The starting design was a 75-residue minibinder that lay with its second and third helices against a largely helical surface of its target, a succinate dehydrogenase sequence from Rhodobacterales.

Target sequence: MMLKAAYLAGAFALLAGCDTAQQAVDDAARVTAKATVEKVLTAHLPETVPAKLVTPYSSCIIDNASANELFKLSRASITGVEPSTIGLVTDIIQRRATTTCIAKASTGLLAS

Starting binder sequence: SMESIKKGIEKIVERLKKENGVEDPEEIEKILEAVKFVGEVLYDLGVSEKDILKIAEYLAAIIAFLFRLKSEDSN

Here is the predicted structure of the unmutated complex.
């Protein structure tokens, strides 16, 4: 990696390119992590909960996950859902930022 | 009223406790706290009590189920 670092250093005007590449990796991790959360919710959704809630609630969970949590969730898309994966989703969904997001998303869904 | 909403949420969680087998008092308290907070947010947004309780039931059911999955898979 040091040879690639020297190459990147020569293109200092492209530091925005390094930031863009990091954002692209983060975006891919978020998409992959969201798929894992949807899988967890869909596989075991209580019958009383409408399936249309899965995507917006999953978005709320992902938007409020830490970087480390996103990494672990994205890894689970490859390794499979494990008890630790379920625990992460459970912890994140209980956060005030996540529950605020869920509340607001739910108002739009009930109104439609 | 917010008091009526909180009482309704407590009834929802009590029903889930019996139906879904969530017995850990710590887990029950966590469900209550999260769902009551959602109720407060919705109440401040002007959502009707009926709709608030519907949303609360959905969220409570999801969280209760996640706790059970976590427990079962840990065994």
């Amino acid at each position: 990696m040091m040879l690639k670092a020297a190459y990147l250093a020569g293109a200092f005007a492209l530091l925005a390119g390094c930031d863009t590449a990091q954002q692209a990796v983060d975006d891919a991790a978020r998409v992959t992590a969201k798929a894992t959360v949807e899988k967890v919710l869909t596989a075991h959704l209580p019958e009383t909960v409408p399936a249309k809630l899965v995507t917006p609630y999953s978005s709320c969970i992902i938007d409020n996950a830490s970087a480390n949590e996103l990494f672990k969730l994205s890894r689970a898309s490859i390794t499979g859902v494990e008890p630790s994966t379920i625990g992460l989703v459970t912890d994140i969904i209980q956060r005030r930022a996540t529950t605020t997001c869920i509340a607001k998303a739910s108002t739009g869904l009930l109104a439609s | 009223s917010m008091e009526s909403i909180k009482k309704g949420i407590e009834k929802i969680v009590e029903r889930l406790k019996k139906e879904n087998g969530v017995e850990d008092p710590e887990e029950i308290e966590k469900i209550l706290e999260a769902v009551k907070f959602v109720g407060e947010v919705l109440y401040d947004l002007g959502v009707s009590e009926k709709d608030i309780l519907k949303i609360a039931e959905y969220l409570a059911a999801i969280i209760a189920f996640l706790f059970r999955l976590k427990s079962e898979d840990s065994n």

Binder helix 2 ran along the target from Q94 to A103. Helix 3 covered more ground, meeting the target between H44 and Y57 and at points from P83 to L110. All structures here were modeled, and every binding effect is a prediction drawn from them, not a measurement. Each round made one swap in the baseline, meaning the best binder up to that point.

Round 1 made the swap V38->L in helix 2, where the valine rested against target T99 and A103. Tighter binding was computed, and L38 entered the baseline. The leucine met target I102 and A103, while binder V41 picked up target T100. The longer nonpolar side chain probably filled the space between the helices more fully.

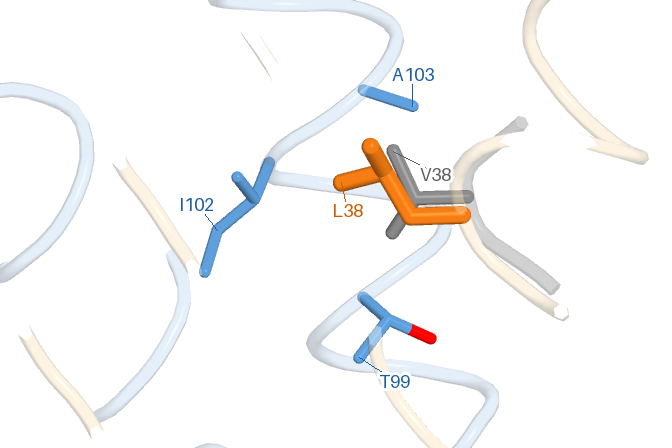
V38->L beside target T99, I102 and A103, with the old side chain in gray, the new one in orange and target residues in blue. Throughout, dashed lines are the polar contacts of just the one model drawn; the text goes by what most predictions agree on, which may be fewer bonds.

Round 2 tried E57->S in helix 3, at a glutamate that only grazed target T48. The swap was predicted to leave binding about the same and was not kept. Serine had no lasting contact with the target, and the glutamate had apparently contributed little to begin with.

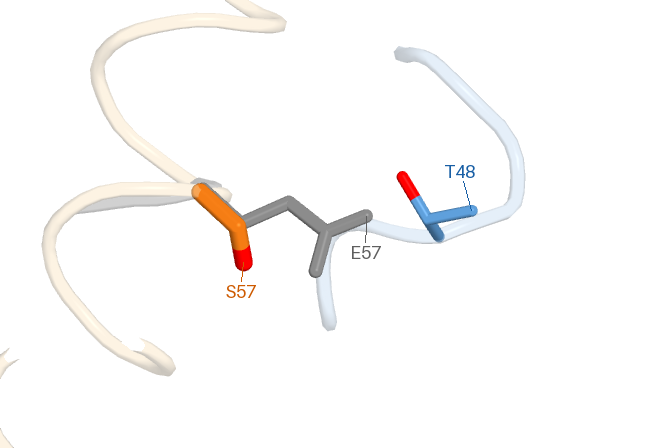
E57->S, shown with target T48.

Round 3 introduced L66->E in helix 3, where the leucine lay against target V89 and T90. Modeled engagement with the target was impaired, so the leucine stayed. The glutamate touched target I86 and T90. Partly burying a carboxylate in this largely nonpolar patch probably stripped it of water without adequate compensation.

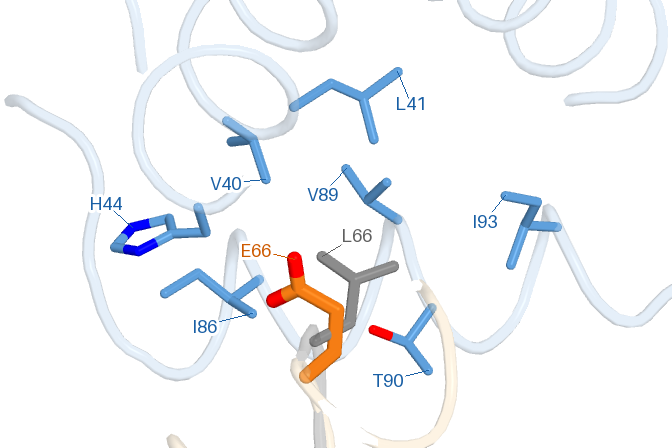
L66->E among target residues including I86, V89, T90 and I93.

Round 4 tested K30->Y in helix 2, at a lysine in marginal contact with target Q94. Predicted binding deteriorated, and the swap was dropped. The tyrosine leaned on target T90 and Q94 and hydrogen-bonded to the T90 backbone, while binder L66 gained target I86. These added contacts did not explain the decline.

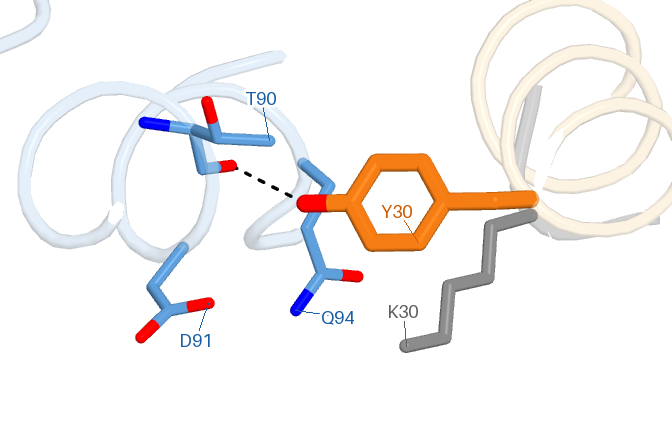
K30->Y with target T90, D91 and Q94.

In round 5, F65->Y added a hydroxyl to a helix 3 ring that sat against target H44 and P46. The computed effect was negligible, and the baseline stood. Tyrosine held on to target P46 but not H44, and its hydroxyl seemed to find no useful partner.

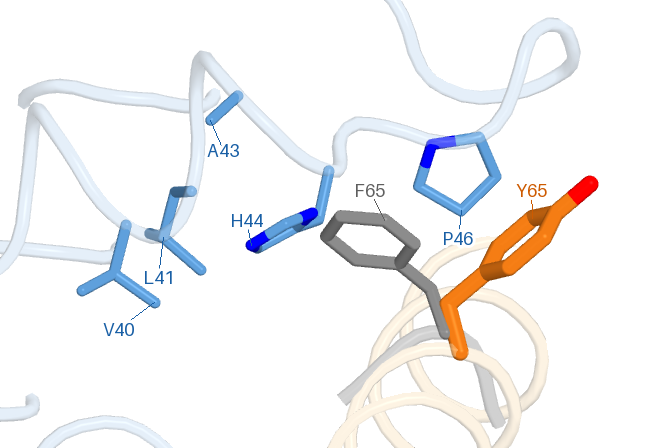
F65->Y with target H44, P46 and nearby residues.

Round 6 made V47->Y in a binder loop, where the valine just brushed target T107. Per the model, recognition of the target stayed much the same, and valine was retained. The tyrosine reached target T107 and L110, and binder I55 and L59 gained target T107 and I102, respectively. However, binder L38 lost target I102 and binder V41 lost target T100, so gains and losses may have canceled.

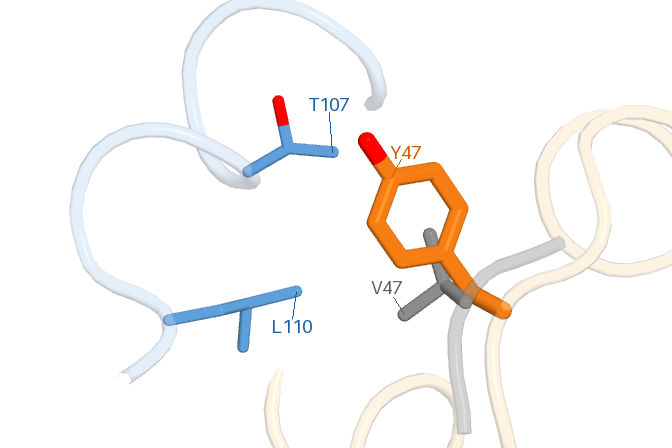
V47->Y beside target T107 and L110.

Round 7 tried A61->K in helix 3, at an alanine touching target P46. Computed binding was essentially unaltered, and the swap was set aside. The lysine contacted target P46 and V49 and hydrogen-bonded to target T48, but binder Y58 lost its own contact with T48. A hydrogen bond that competes with water often yields little, which may have applied here.

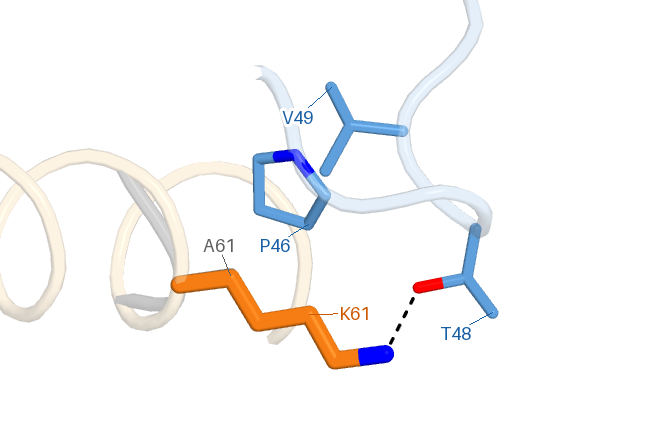
A61->K with target P46, T48 and V49.

In round 8, F37->G removed a helix 2 ring that lay along target R96. Binding was predicted to be about unchanged, and the baseline kept F37. Glycine made no stable target contact, while binder K30 settled against target Q94. Either the ring contributed little or that new contact made up for it.

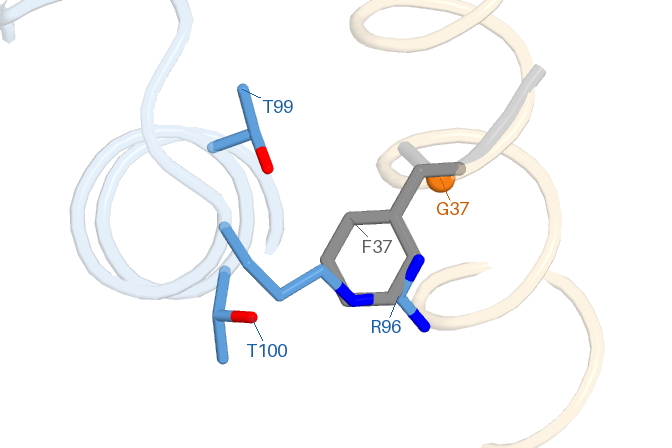
F37->G with target R96, T99 and T100.

Round 9 introduced D73->M near the end of helix 3. The aspartate had touched target P83 in the starting design but had no persistent contact in the baseline. Modeled engagement was enhanced, and M73 was carried forward with L38. The methionine spread across target V81, E82, P83 and I86, while binder L66 gained target I86 and binder K70 gained target P83. A flexible, uncharged chain likely suited this mostly nonpolar patch better than a short acid, particularly with target E82 nearby.

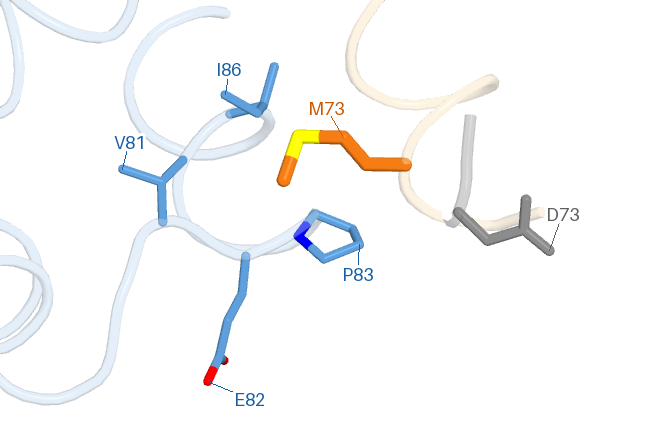
D73->M beside target V81, E82, P83 and I86.

Round 10 tested A61->E, with the alanine still resting on target P46. The model found no meaningful difference, and alanine stayed. Glutamate kept that contact and hydrogen-bonded to target T48, as lysine had. Since opposite charges fared alike, charge probably mattered little at this position.

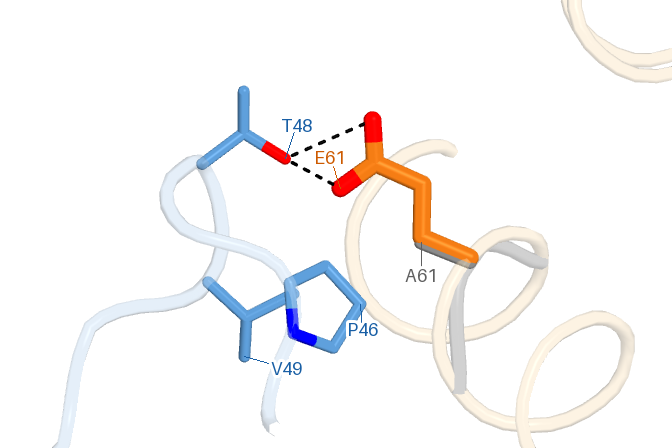
A61->E with target P46, T48 and V49.

Round 11 made L38->G, at the leucine lying against target T99, I102 and A103. Per the model, this impaired recognition, and L38 remained. Glycine kept only a faint touch on target A103, and binder V41, L66 and K70 lost target A103, I86 and P83, respectively. New contacts from binder K30, L45 and K54 evidently did not compensate. The swap probably left a gap, and glycine may also have loosened the helix.

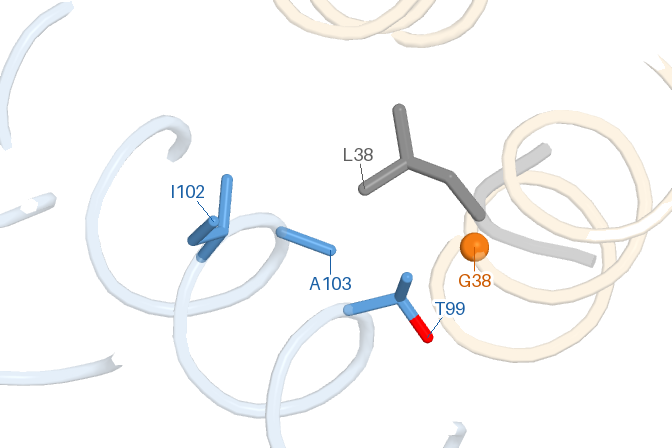
L38->G with target T99, I102 and A103.

Round 12 tried I55->V in helix 3, where the isoleucine met target S106 and L110. Similar binding was computed, and the baseline was unchanged. Valine reached the same two residues, suggesting that the extra carbon of isoleucine was dispensable.

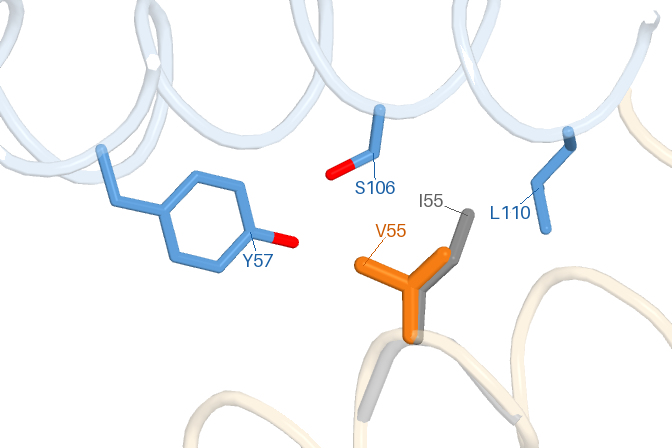
I55->V with target Y57, S106 and L110.

In round 13, M73->L replaced the methionine spanning target V81, E82, P83 and I86. Binding was predicted to hold roughly level, and methionine stayed. Leucine covered only target P83 and I86, while binder I63 gained target Q94. Nonpolar contact with that proline and isoleucine may have been the main requirement here.

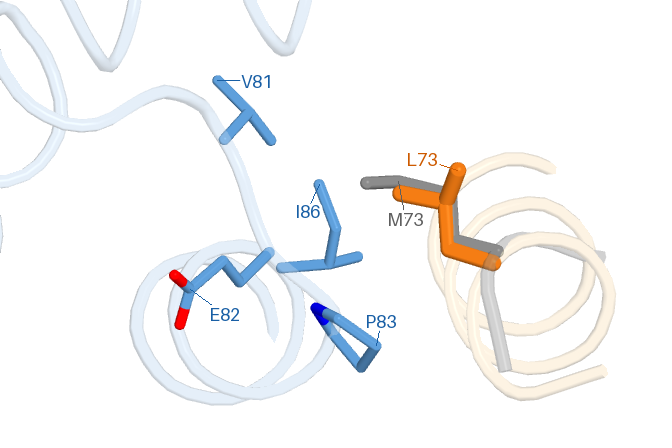
M73->L beside target V81, E82, P83 and I86.

Round 14 made E57->N, at the glutamate skimming target T48. Modeled engagement was preserved, and the swap was not adopted. Asparagine touched T48 just as lightly, and binder I63 gained target Q94. Together with the serine result, this suggested a tolerant position at the rim of the interface.

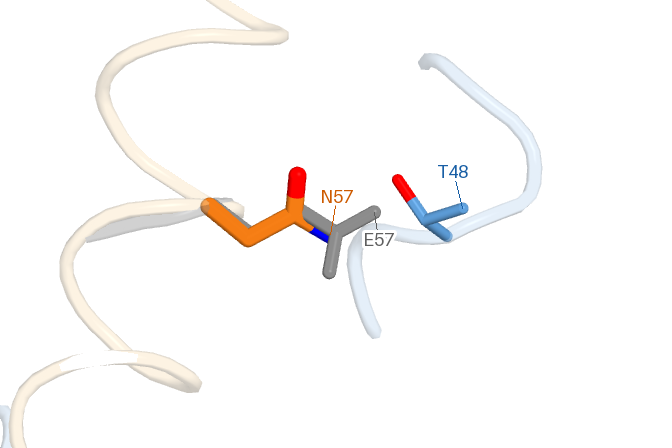
E57->N, shown with target T48.

Round 15 tested F65->M, replacing the ring that rested on target H44 and P46. Predicted binding improved, and M65 joined L38 and M73 in the baseline. Methionine kept both contacts, and binder L69 now also reached target H44. A slimmer, flexible chain may have let this part of helix 3 fit more closely than either phenylalanine or tyrosine allowed.

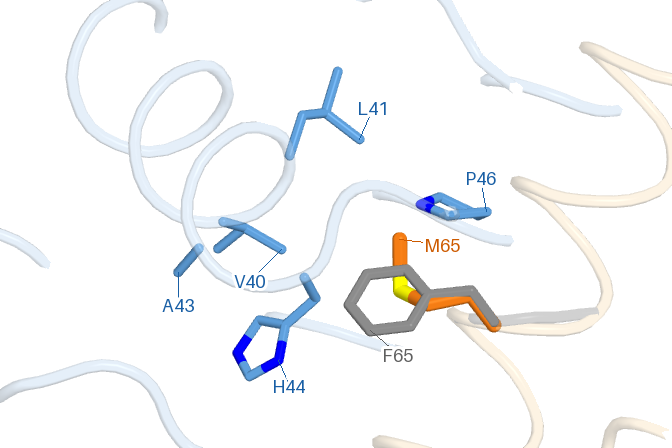
F65->M with target H44, P46 and nearby residues.

Round 16 applied M73->L to the updated baseline, in which M73 still covered target V81, E82, P83 and I86. The computed effect was inconsequential, and M73 was retained. Leucine again touched just target P83 and I86, supporting the idea that either nonpolar side chain could serve.

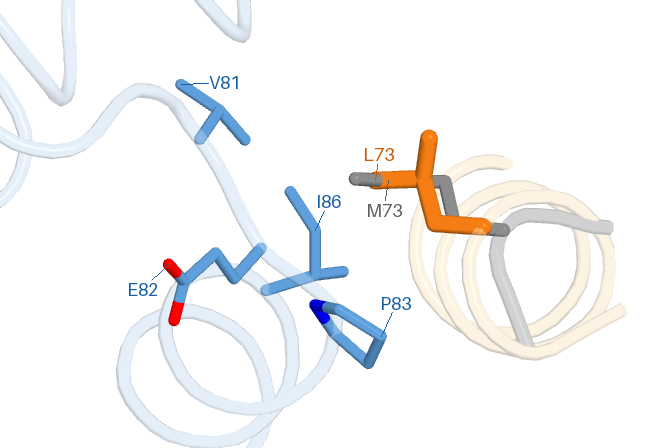
M73->L with target V81, E82, P83 and I86.

Round 17 introduced L66->W, at the leucine contacting target I86, V89 and T90. Per the model, recognition suffered, and the swap was discarded. Tryptophan kept target I86 and V89, gave up T90 and reached target V37, V40 and I93. Binder K30, L59 and I62 gained contacts, while binder A34 lost target Q94. The bulky ring may have shifted how the helices sat, touching more of the target while fitting it less well.

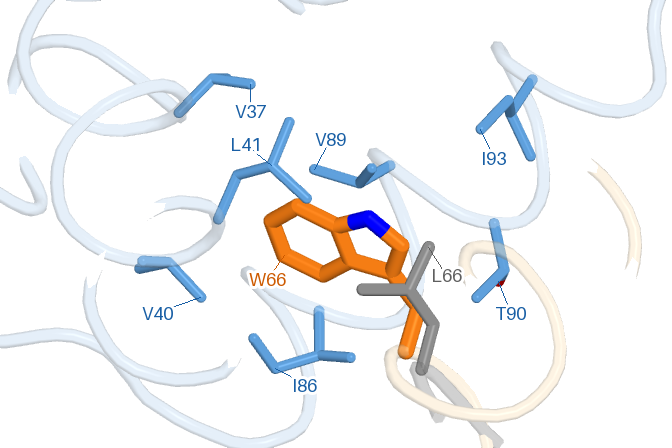
L66->W among target residues including V37, V40, I86, V89 and I93.

Round 18 tried K70->Y in helix 3, where the lysine lay across target P83, I86 and G87. Computed binding was about the same, so lysine stayed. Tyrosine covered the same residues, while binder A34 lost target Q94 and binder L66 lost target I86. The hydrocarbon stem of lysine probably already supplied what the ring could offer.

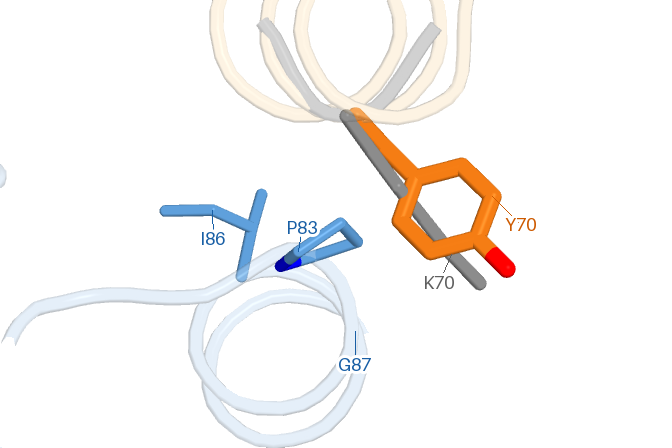
K70->Y beside target P83, I86 and G87.

The best design of the series combined V38->L, F65->M and D73->M. Its predicted binding ranked far above that of the starting design, and its interface was modeled with confidence.

Final binder sequence: SMESIKKGIEKIVERLKKENGVEDPEEIEKILEAVKFLGEVLYDLGVSEKDILKIAEYLAAIIAMLFRLKSEMSN

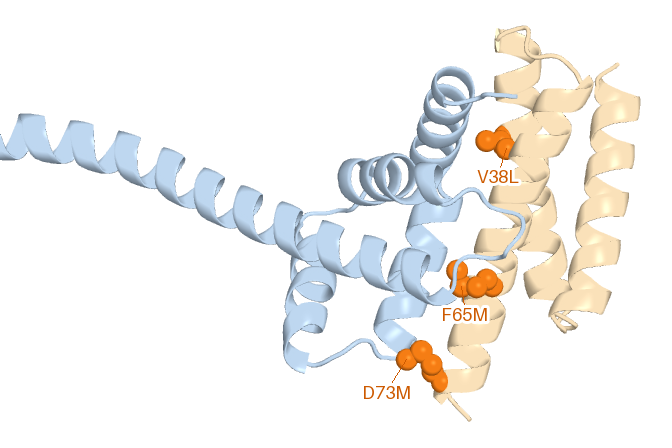
The whole final complex, with the target in pale blue, the binder in pale orange and the side chains that differ from the start as orange spheres.

Against this target, the predictions favored a mostly nonpolar face built from two helices, with medium-sized side chains at the sensitive positions. These were leucine at binder position 38 against target T99, I102 and A103, methionine at 65 against target H44 and P46, leucine at 66 against target I86, V89 and T90, and methionine or leucine at 73 over target P83 and I86. Binder V41, L42, Y58, L59, I62, F67 and L69 formed much of the remaining interface, but their preferences were not tested. Binder positions 37, 47, 55, 57, 61 and 70 tolerated the swaps tried without benefiting from them.

The predictions argued against glycine at binder position 38, glutamate or tryptophan at 66, aspartate at 73 and tyrosine at 30. Added hydrogen bonds and new aromatic rings brought no predicted gain where they were tried. The advantage went to nonpolar side chains sized to the patch of target they faced.